# Reading an Antibody Interface on an Anti-Anti-Sigma Factor

Let's begin with the surface our binder covers. It is a patch of helices and connecting loops that mixes greasy, aromatic ground with a good deal of charge, much of it acidic. It belongs to an anti-anti-sigma factor from *Amycolatopsis*, possibly one domain of it. Proteins of this family help control bacterial transcription through partner switching.

The binder is an antibody Fv, a VH paired with a VL. Nothing here has been made or assayed: structures and binding effects alike are computed. Numbering runs sequentially along each chain, not by an antibody scheme.

Target: MSTPFTTSLGEAPDGGRVLTLTGEIDLTNVEELRTALDLATRDVRPVTVDLTRVEYLDSSGLTSLFAYTDDHELRIVASSLLARVLNVSGLTQVADVTIVD

Starting binder: VH: DVQLQESGPSLVKPSQTLSLTCSVTGDSNTFRKKSWIRKFPGNRLEYMGYVNALDYTEYNPSLKSRISITRDTSKNQYYLDLNSVTTEDTATYYCANGPLDYWGQGTLVTVSA VL: DIVLTQSPATLSVTPGNSVSLSCRASQSVYSKLHWYQQKSHESPRLLIKFVSTLESGIPSRFSGSGSGTDFTLSINSVETEDFGMYFCQQFDGFTRTFGGGTKLEIK

Predicted complex (target, then binder):
Amino acid sequence: MSTPFTTSLGEAPDGGRVLTLTGEIDLTNVEELRTALDLATRDVRPVTVDLTRVEYLDSSGLTSLFAYTDDHELRIVASSLLARVLNVSGLTQVADVTIVD
Amino acid sequence: DVQLQESGPSLVKPSQTLSLTCSVTGDSNTFRKKSWIRKFPGNRLEYMGYVNALDYTEYNPSLKSRISITRDTSKNQYYLDLNSVTTEDTATYYCANGPLDYWGQGTLVTVSA
Amino acid sequence: DIVLTQSPATLSVTPGNSVSLSCRASQSVYSKLHWYQQKSHESPRLLIKFVSTLESGIPSRFSGSGSGTDFTLSINSVETEDFGMYFCQQFDGFTRTFGGGTKLEIK
């Protein structure tokens, strides 16, 4: 059984993209995350990855996010639940991360 | 500014392992991935693979059975190992940062008996 | 496997004239295409990101256009320092491929 999570791609008022993720991300569903990230990053527009509804993010999810930080401007919005894992992984050093409560 | 410099032997015999080091300085962002690229005689470039800050790697499928890319963050060094080389592996080898915005100067490796 | 085909293989030009270099992809890479310059005895240098965005420090005589499968690098009023190799590179996914290059040389 794969861990359930959902993705939604929309547009921000500034013309960028917003990828909203809900649930838990682990090895059982990380390919769905990668597919969503591929779709969101098809052009130069900034992408916001909204993790505020993500309750769990393991190393496979972190690796997938890292893969999209080099060529593309990536903004990440997350809850305080994920703040430590995002900071310790170093994702805050390669993406624009905002913690919201 | 990021500066990268490749080092290692310039001559390797067939069937041996080619081992190169990329030394990185001036990199305030050590979490960016580092890549290896080679340029064959005749100016063809081949992306070989990368290692990232989580030690995750992705390799060119044509090399996957013989390539290893690793790192030592305490030295800010990145390593390429290419096993079982042949004369067709003769190339200039580069390491590069992130989106390949900064490249080392390159090191020519000749594979010859 | 995504193949990038660059044409022409060699382009001879008199300084002051303008040129266009072509890069064609075997399947759509959307806007995930960069252009690189490599002069003799130097490392490749990133010129243009995402088809048309000039890298910091690159002269405005360079420009890029295209999308999907057809891409063009243009140089208005070529200068002597512009001679060398030009490569396109796609990055759709985790791996990257380069075109075969166009050699820009003095006529």

In the starting model, VH F31, A53, L54 and Y56 lie over the target's nonpolar side, around L62, F66 and S89. VH R32 and K33 face the target's D70. On the VL, Y30, S31 and K32 sit near the target's R42, while H34, F50, F91 and R96 gather around its D71. Each variant below is compared with the best design so far, the parent sequence.

## 1. VH N29R/Y56K

Predicted binding strength for this variant seems lower than for the parent sequence, which stays in place. In the parent, VH N29 hydrogen-bonds to the backbone of the target's Q93, and VH Y56 packs against its T63. R29 manages only slight contact with V88 and S89, and K56 finds no steady partner. The pose shifts too, and VH F31 loses its packing on S89, G90 and Q93. A likely reason is that a charged lysine replaces an aromatic ring beside nonpolar ground, though the two replacements can't be separated.

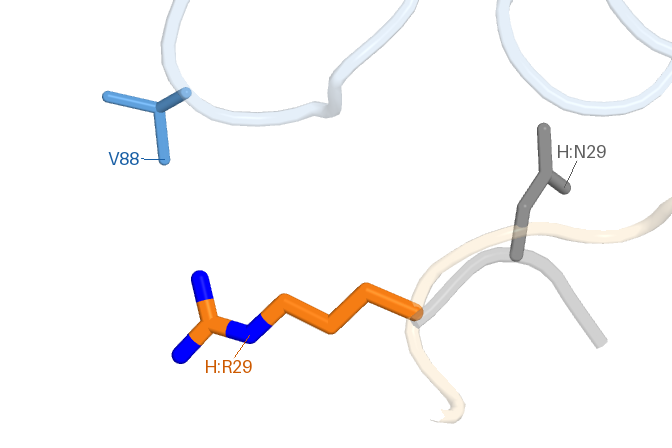
Close-up of VH N29R near the target's V88, with the old binder laid onto the new pose: old side chain gray, new one orange, target blue. Each close-up shows one of several predicted models, with close polar atoms joined by dashes; the text goes by what most predictions agree on, which may be fewer bonds.

## 2. VH G98R with VL Y30W/H34N

Computationally, the binder carrying these replacements binds far less favorably than the parent sequence, which we keep. R98 gains a salt bridge with the target's D70, but VH R32 loses its own to the same residue. On the VL, W30 still packs on the target's R42 without the hydrogen bond Y30 made, and N34 drops H34's hydrogen bond to D71. Perhaps the new charge at 98 mostly duplicates one already there, while polar contacts on the VL side go unreplaced.

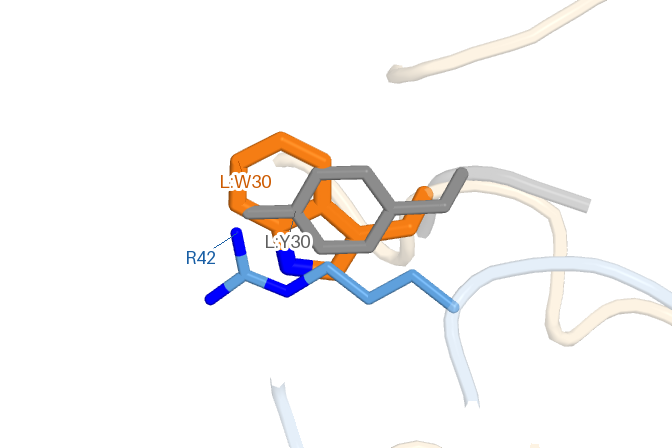
Close-up of VL Y30W and the target's R42.

## 3. VH F31N with VL F91N

For this variant, predicted target binding is greatly diminished, and the parent sequence stays. VH F31 packs on the target's S89, G90 and Q93; N31 only grazes Q93 and V94. VL F91 packs on D71; N91 has no steady contact. Elsewhere, VL K32 picks up a salt bridge with the target's D38, which evidently doesn't compensate. The plain inference is that small polar side chains can't replace the contact surface of two aromatic rings.

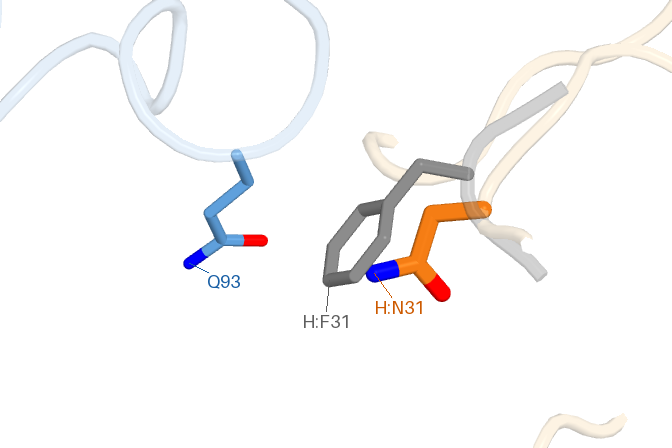
Close-up of VH F31N and the target's Q93, with the old binder laid onto the new pose.

## 4. VL H34P/F91I

Entry: VL H34P/F91I, binder against the target, a large predicted regression from the parent sequence, which is retained. P34 loses H34's hydrogen bond to the target's D71. I91 still packs on D71, as F91 did. The pose shifts, and across the interface VH K33 gives up its salt bridge with D70. Proline's side chain can't form the hydrogen bond histidine made, which may contribute, but the pair doesn't tell us which replacement matters more.

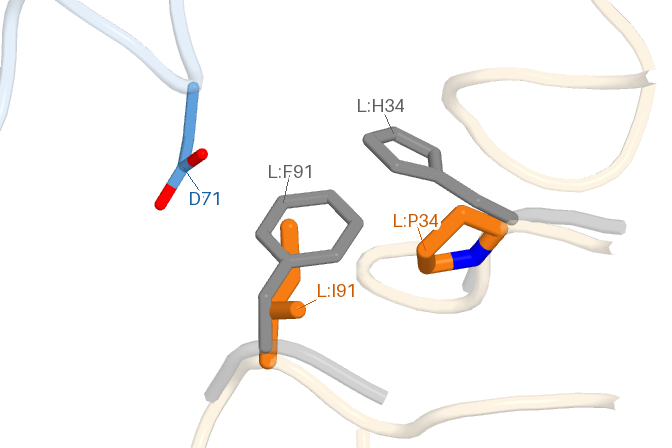
Close-up of VL F91I and H34P beside the target's D71.

## 5. VL S31I/F91W

This variant is predicted to bind the target much less tightly than the parent sequence, so the parent remains. S31 shares a backbone-to-backbone hydrogen bond with the target's R42 and packs on D43; F91 packs on D71. With I31 and W91, the model doesn't settle on a trustworthy arrangement, so new contacts can't be read. One possibility is that greasy isoleucine suits this charged neighborhood poorly, but the contacts offer no real explanation.

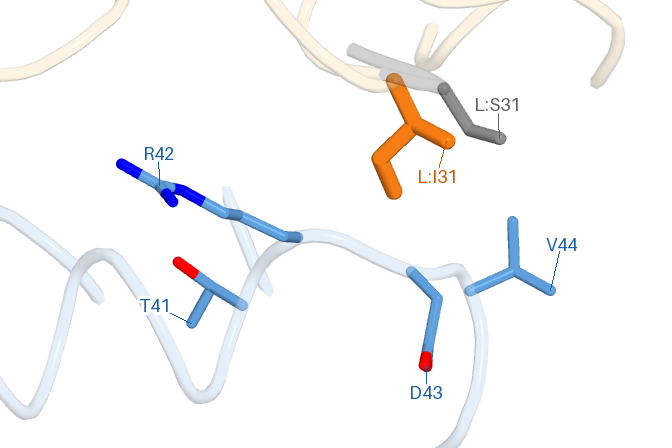
Close-up of VL S31I around the target's T41, R42, D43 and V44.

## 6. VH R32D with VL S31D

Predicted binding strength for this variant seems far lower than for the parent sequence, which isn't displaced. VH R32 forms a salt bridge with the target's D70, hydrogen-bonds to the backbone of T69 and packs on V94. The modelled complex is again too uncertain to show what D32 or VL D31 does instead. Still, D32 reverses the charge opposite an acidic residue, and repulsion there is a reasonable suspicion.

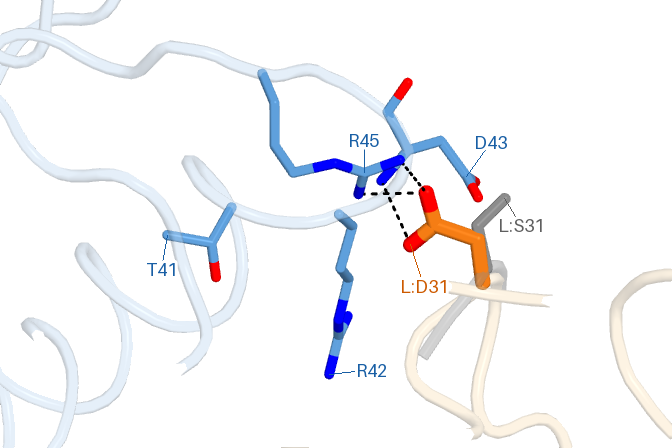
Close-up of VL S31D near the target's T41, R42, D43 and R45.

## 7. VH Y56F with VL S31E

Computationally, the binder carrying these replacements binds more favorably than the parent sequence, and both go forward. VH F56 keeps the packing on the target's T63. VL E31 keeps the backbone-to-backbone hydrogen bond with R42 and the packing on D43, despite sitting close to D43's like charge. Next door, VL K32 now forms a salt bridge with the target's D38 and hydrogen-bonds to its backbone. That new pairing of opposite charges may explain the gain, though neither replacement can be credited alone.

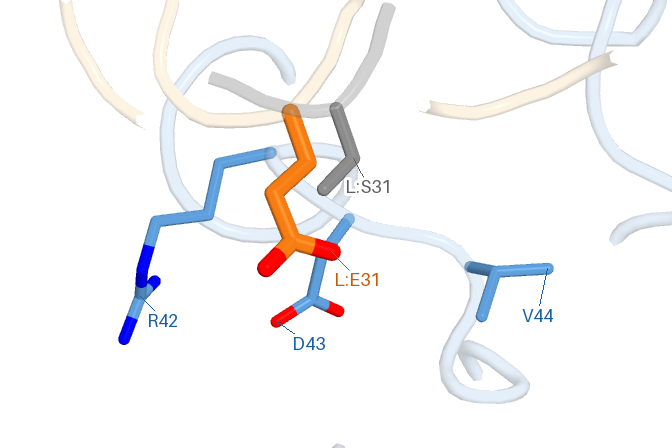
Close-up of VL S31E and the target's R42, D43 and V44.

## 8. VH Y50W with VL K32R/G93Y

For this variant, predicted target binding is enhanced, and all three replacements join the parent sequence. VH Y50 had no steady contact; W50 packs on the target's T63 and F66. VL R32 keeps K32's bonds to D38 and adds packing on D38 and T41. VL G93 only brushed D38, while Y93 packs on R34, D38 and Y68, and its backbone hydrogen-bonds to R34 and D38. A sensible inference is that larger side chains fill space the parent left open, with the positive charge at VL 32 preserved.

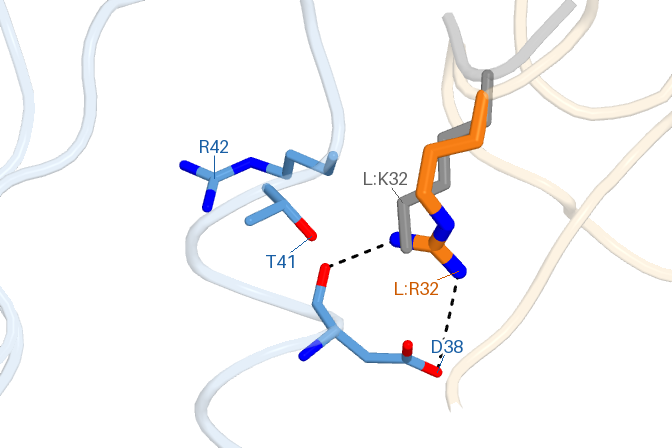
Close-up of VL K32R and the target's D38, T41 and R42.

## 9. VH G98K with VL Y93N

Entry: VH G98K with VL Y93N, binder against the target, a predicted regression from the parent sequence, which carries on unchanged. VH K98 packs on the target's D70, but VH R32 loses its salt bridge there. VL N93 keeps the backbone hydrogen bonds to R34 and D38, yet its side chain packs only on R34, leaving D38 and Y68. The loss of an aromatic side chain is a plausible cause, with the change at 98 as a confounder.

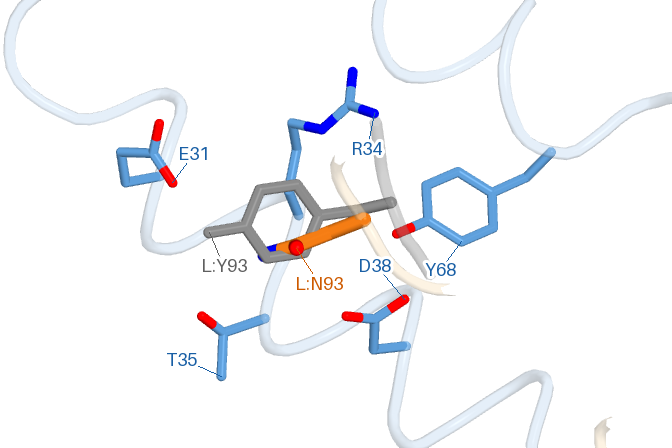
Close-up of VL Y93N among the target's E31, R34, T35, D38 and Y68.

## 10. VH F31V/G98S/P99K

This variant is predicted to bind the target less tightly than the parent sequence, which we keep. V31 still packs on the target's G90 and Q93, and also reaches F66 and V94. S98 touches D70 only lightly, as G98 did. K99 gives up P99's packing on D71 and gains a salt bridge with E73, while VH R32 loses its own with D70. These gains and losses don't clearly explain the result, and none of the replacements can be singled out.

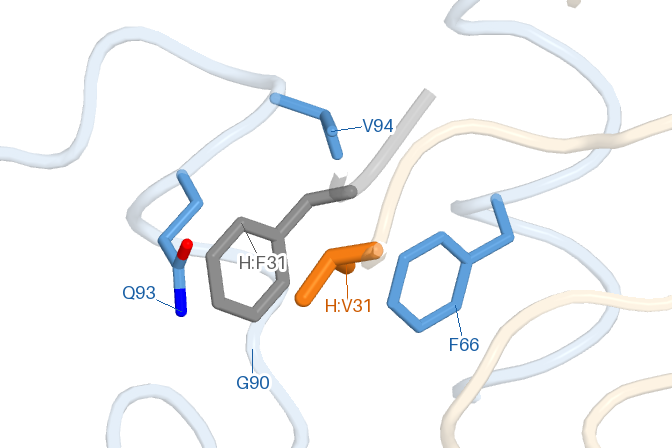
Close-up of VH F31V and the target's F66, G90, Q93 and V94.

## 11. VH R32N/G98V with VL R96W

Predicted binding strength for this variant seems far lower than for the parent sequence, which stands. VH N32 and V98 pack on the target's D70, and VL W96 packs on D71, so contact persists. What disappears is charge pairing: R32's salt bridge with D70 and R96's with D71. VL H34 also loses its hydrogen bond to D71. Removing two positive charges opposite two acidic residues is the likeliest reason.

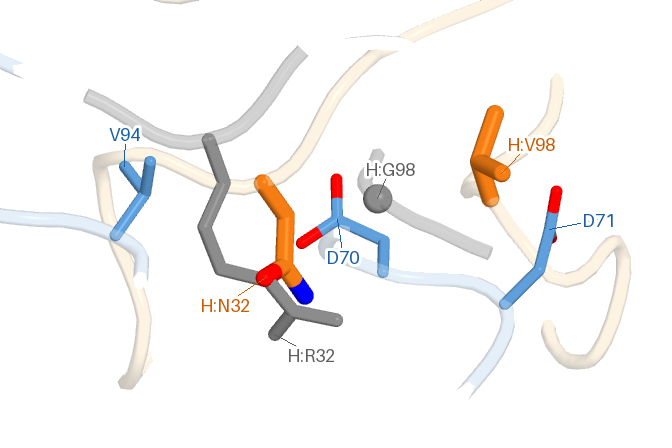
Close-up of VH R32N and G98V near the target's D70, D71 and V94.

## 12. VH N52A/A53G

Computationally, the binder carrying VH N52A/A53G binds more favorably than the parent sequence, and both replacements are carried forward. N52 barely met the target's F66; A52 packs on it. G53 makes light contact with F66 and S89, where A53 had nothing steady. VH L54 gains a backbone-to-backbone hydrogen bond with S89, and F31 packs on S89 again. VH R32 loses its salt bridge with D70, evidently at an affordable price. Small, nonpolar alanine plausibly suits the phenylalanine better than polar asparagine does.

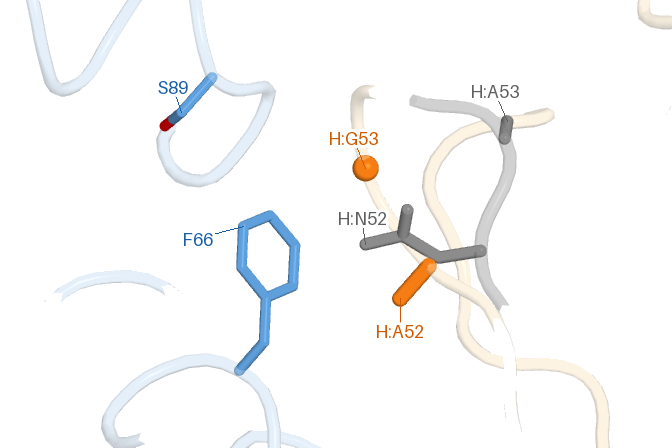
Close-up of VH N52A and A53G against the target's F66 and S89.

## 13. VH G98R with VL F94L

For this variant, predicted target binding is preserved, about level with the parent sequence, which remains the reference. R98 packs on the target's D70 and hydrogen-bonds to the backbone of T69. VL L94 loses the faint touch F94 had on R34, and VH F31 loses its packing on S89. Perhaps the new polar contact and the lost packing roughly cancel.

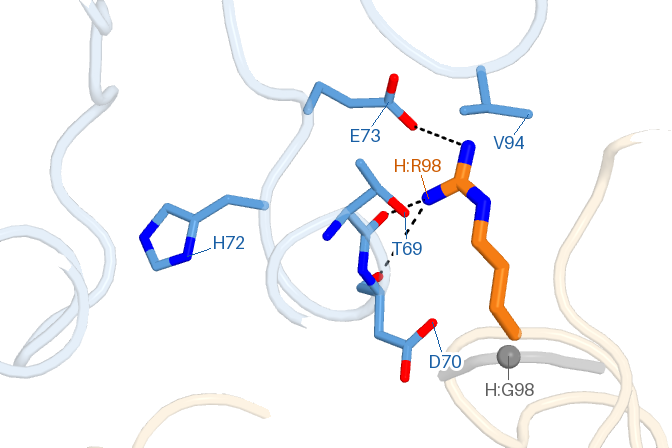
Close-up of VH G98R and the target's T69, D70, H72, E73 and V94.

## 14. VH L54I/G98Q with VL R32Y

Entry: VH L54I/G98Q with VL R32Y, binder against the target, a predicted regression from the parent sequence, which is kept. VH I54 holds the backbone-to-backbone hydrogen bond with the target's S89 but no longer packs on V88. Q98 packs on D70. VL Y32 abandons D38, T41 and R42 for H72, and neighboring E31 loses its backbone bond to R42. Neutral tyrosine can't form arginine's salt bridge with D38, a likely part of the loss.

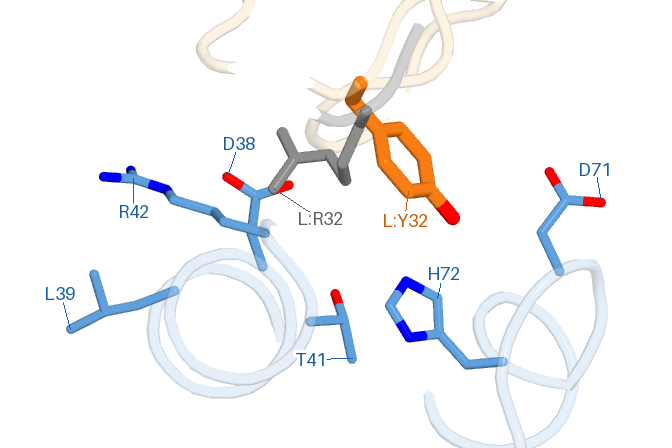
Close-up of VL R32Y among the target's D38, L39, T41, R42, D71 and H72.

## 15. VH W50T/F56L with VL R32P

This variant is predicted to bind the target much less tightly than the parent sequence, which again stays. The parent's VH W50 packs on the target's T63, F66 and A67; F56 covers S59, L62, T63, F66 and S89; VL R32 pairs with D38. No dependable new pose emerges, so we can't see what T50, L56 and P32 do. But the variant removes two aromatic rings and a positive charge together, and that probably costs it.

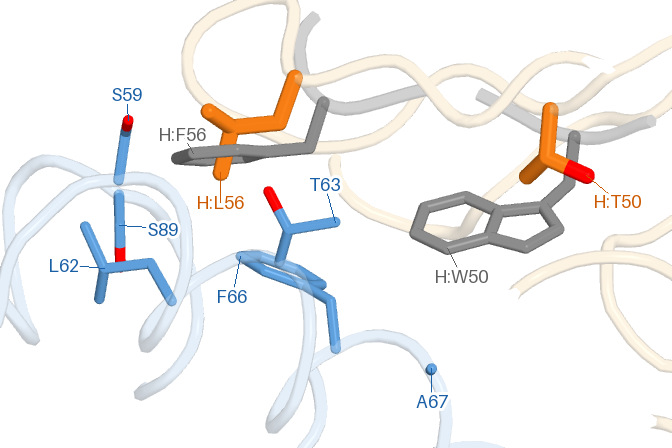
Close-up of VH F56L and W50T over the target's S59, L62, T63, F66, A67 and S89.

## 16. VH T57I with VL Y93F

Predicted binding strength for this variant seems about level with the parent sequence, so nothing is carried forward. VH I57 grazes the target's T63 just as T57 did. VL F93 still packs on R34, loses the packing on A67 and Y68, and gains a hydrogen bond from its backbone to Y68. Since an aromatic ring remains at 93, the even result may mean that the ring matters more than tyrosine's hydroxyl.

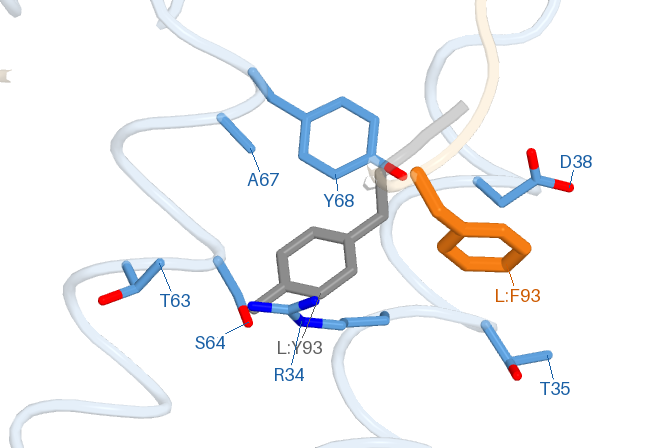
Close-up of VL Y93F and the target's R34, T35, D38, T63, S64, A67 and Y68.

## The overall best

The overall best is the design that emerges from VH N52A/A53G. Relative to the start, it carries VH Y50W/N52A/A53G/Y56F and VL S31E/K32R/G93Y, and its predicted binding is far stronger.

Final binder: VH: DVQLQESGPSLVKPSQTLSLTCSVTGDSNTFRKKSWIRKFPGNRLEYMGWVAGLDFTEYNPSLKSRISITRDTSKNQYYLDLNSVTTEDTATYYCANGPLDYWGQGTLVTVSA VL: DIVLTQSPATLSVTPGNSVSLSCRASQSVYERLHWYQQKSHESPRLLIKFVSTLESGIPSRFSGSGSGTDFTLSINSVETEDFGMYFCQQFDYFTRTFGGGTKLEIK

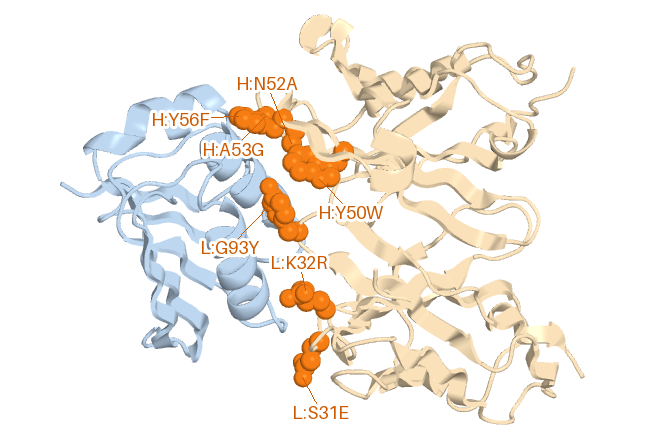
The whole final complex, target pale blue and binder pale orange, with side chains that differ from the start as orange spheres.

## What this target wants from a binder

Over the target's nonpolar ground, around L62, T63 and F66, the predictions favor aromatic side chains at VH 50 and 56, with small alanine at 52. Lysine or leucine at 56, and threonine at 50, all appear in weaker variants, though always in company. Keep phenylalanine at VH 31, near S89, G90 and Q93: asparagine and valine both coincide with losses.

Facing the acidic D38, VL 32 wants a positive charge. Arginine sits in the best design, while tyrosine and proline accompany setbacks. An aromatic at VL 93 also looks useful, and phenylalanine seems to serve about as well as tyrosine.

Around D70 and D71, keep VH K33, VL H34, F91 and R96. K33 was never varied, so its case rests on its contacts alone. Every replacement tried at the other three comes with a large predicted loss, always alongside other changes. VH R32 is subtler: replacing it accompanies heavy losses, yet the best design does without its salt bridge to D70.

Finally, avoid assuming that more charge near an acid must help. Arginine, lysine and glutamine at VH 98 all reach D70, and none comes with a predicted improvement. And glutamate at VL 31 sits in the best design despite D43 nearby, whereas aspartate there appears only in a much weaker variant that also reversed the charge at VH 32, so its own effect remains open.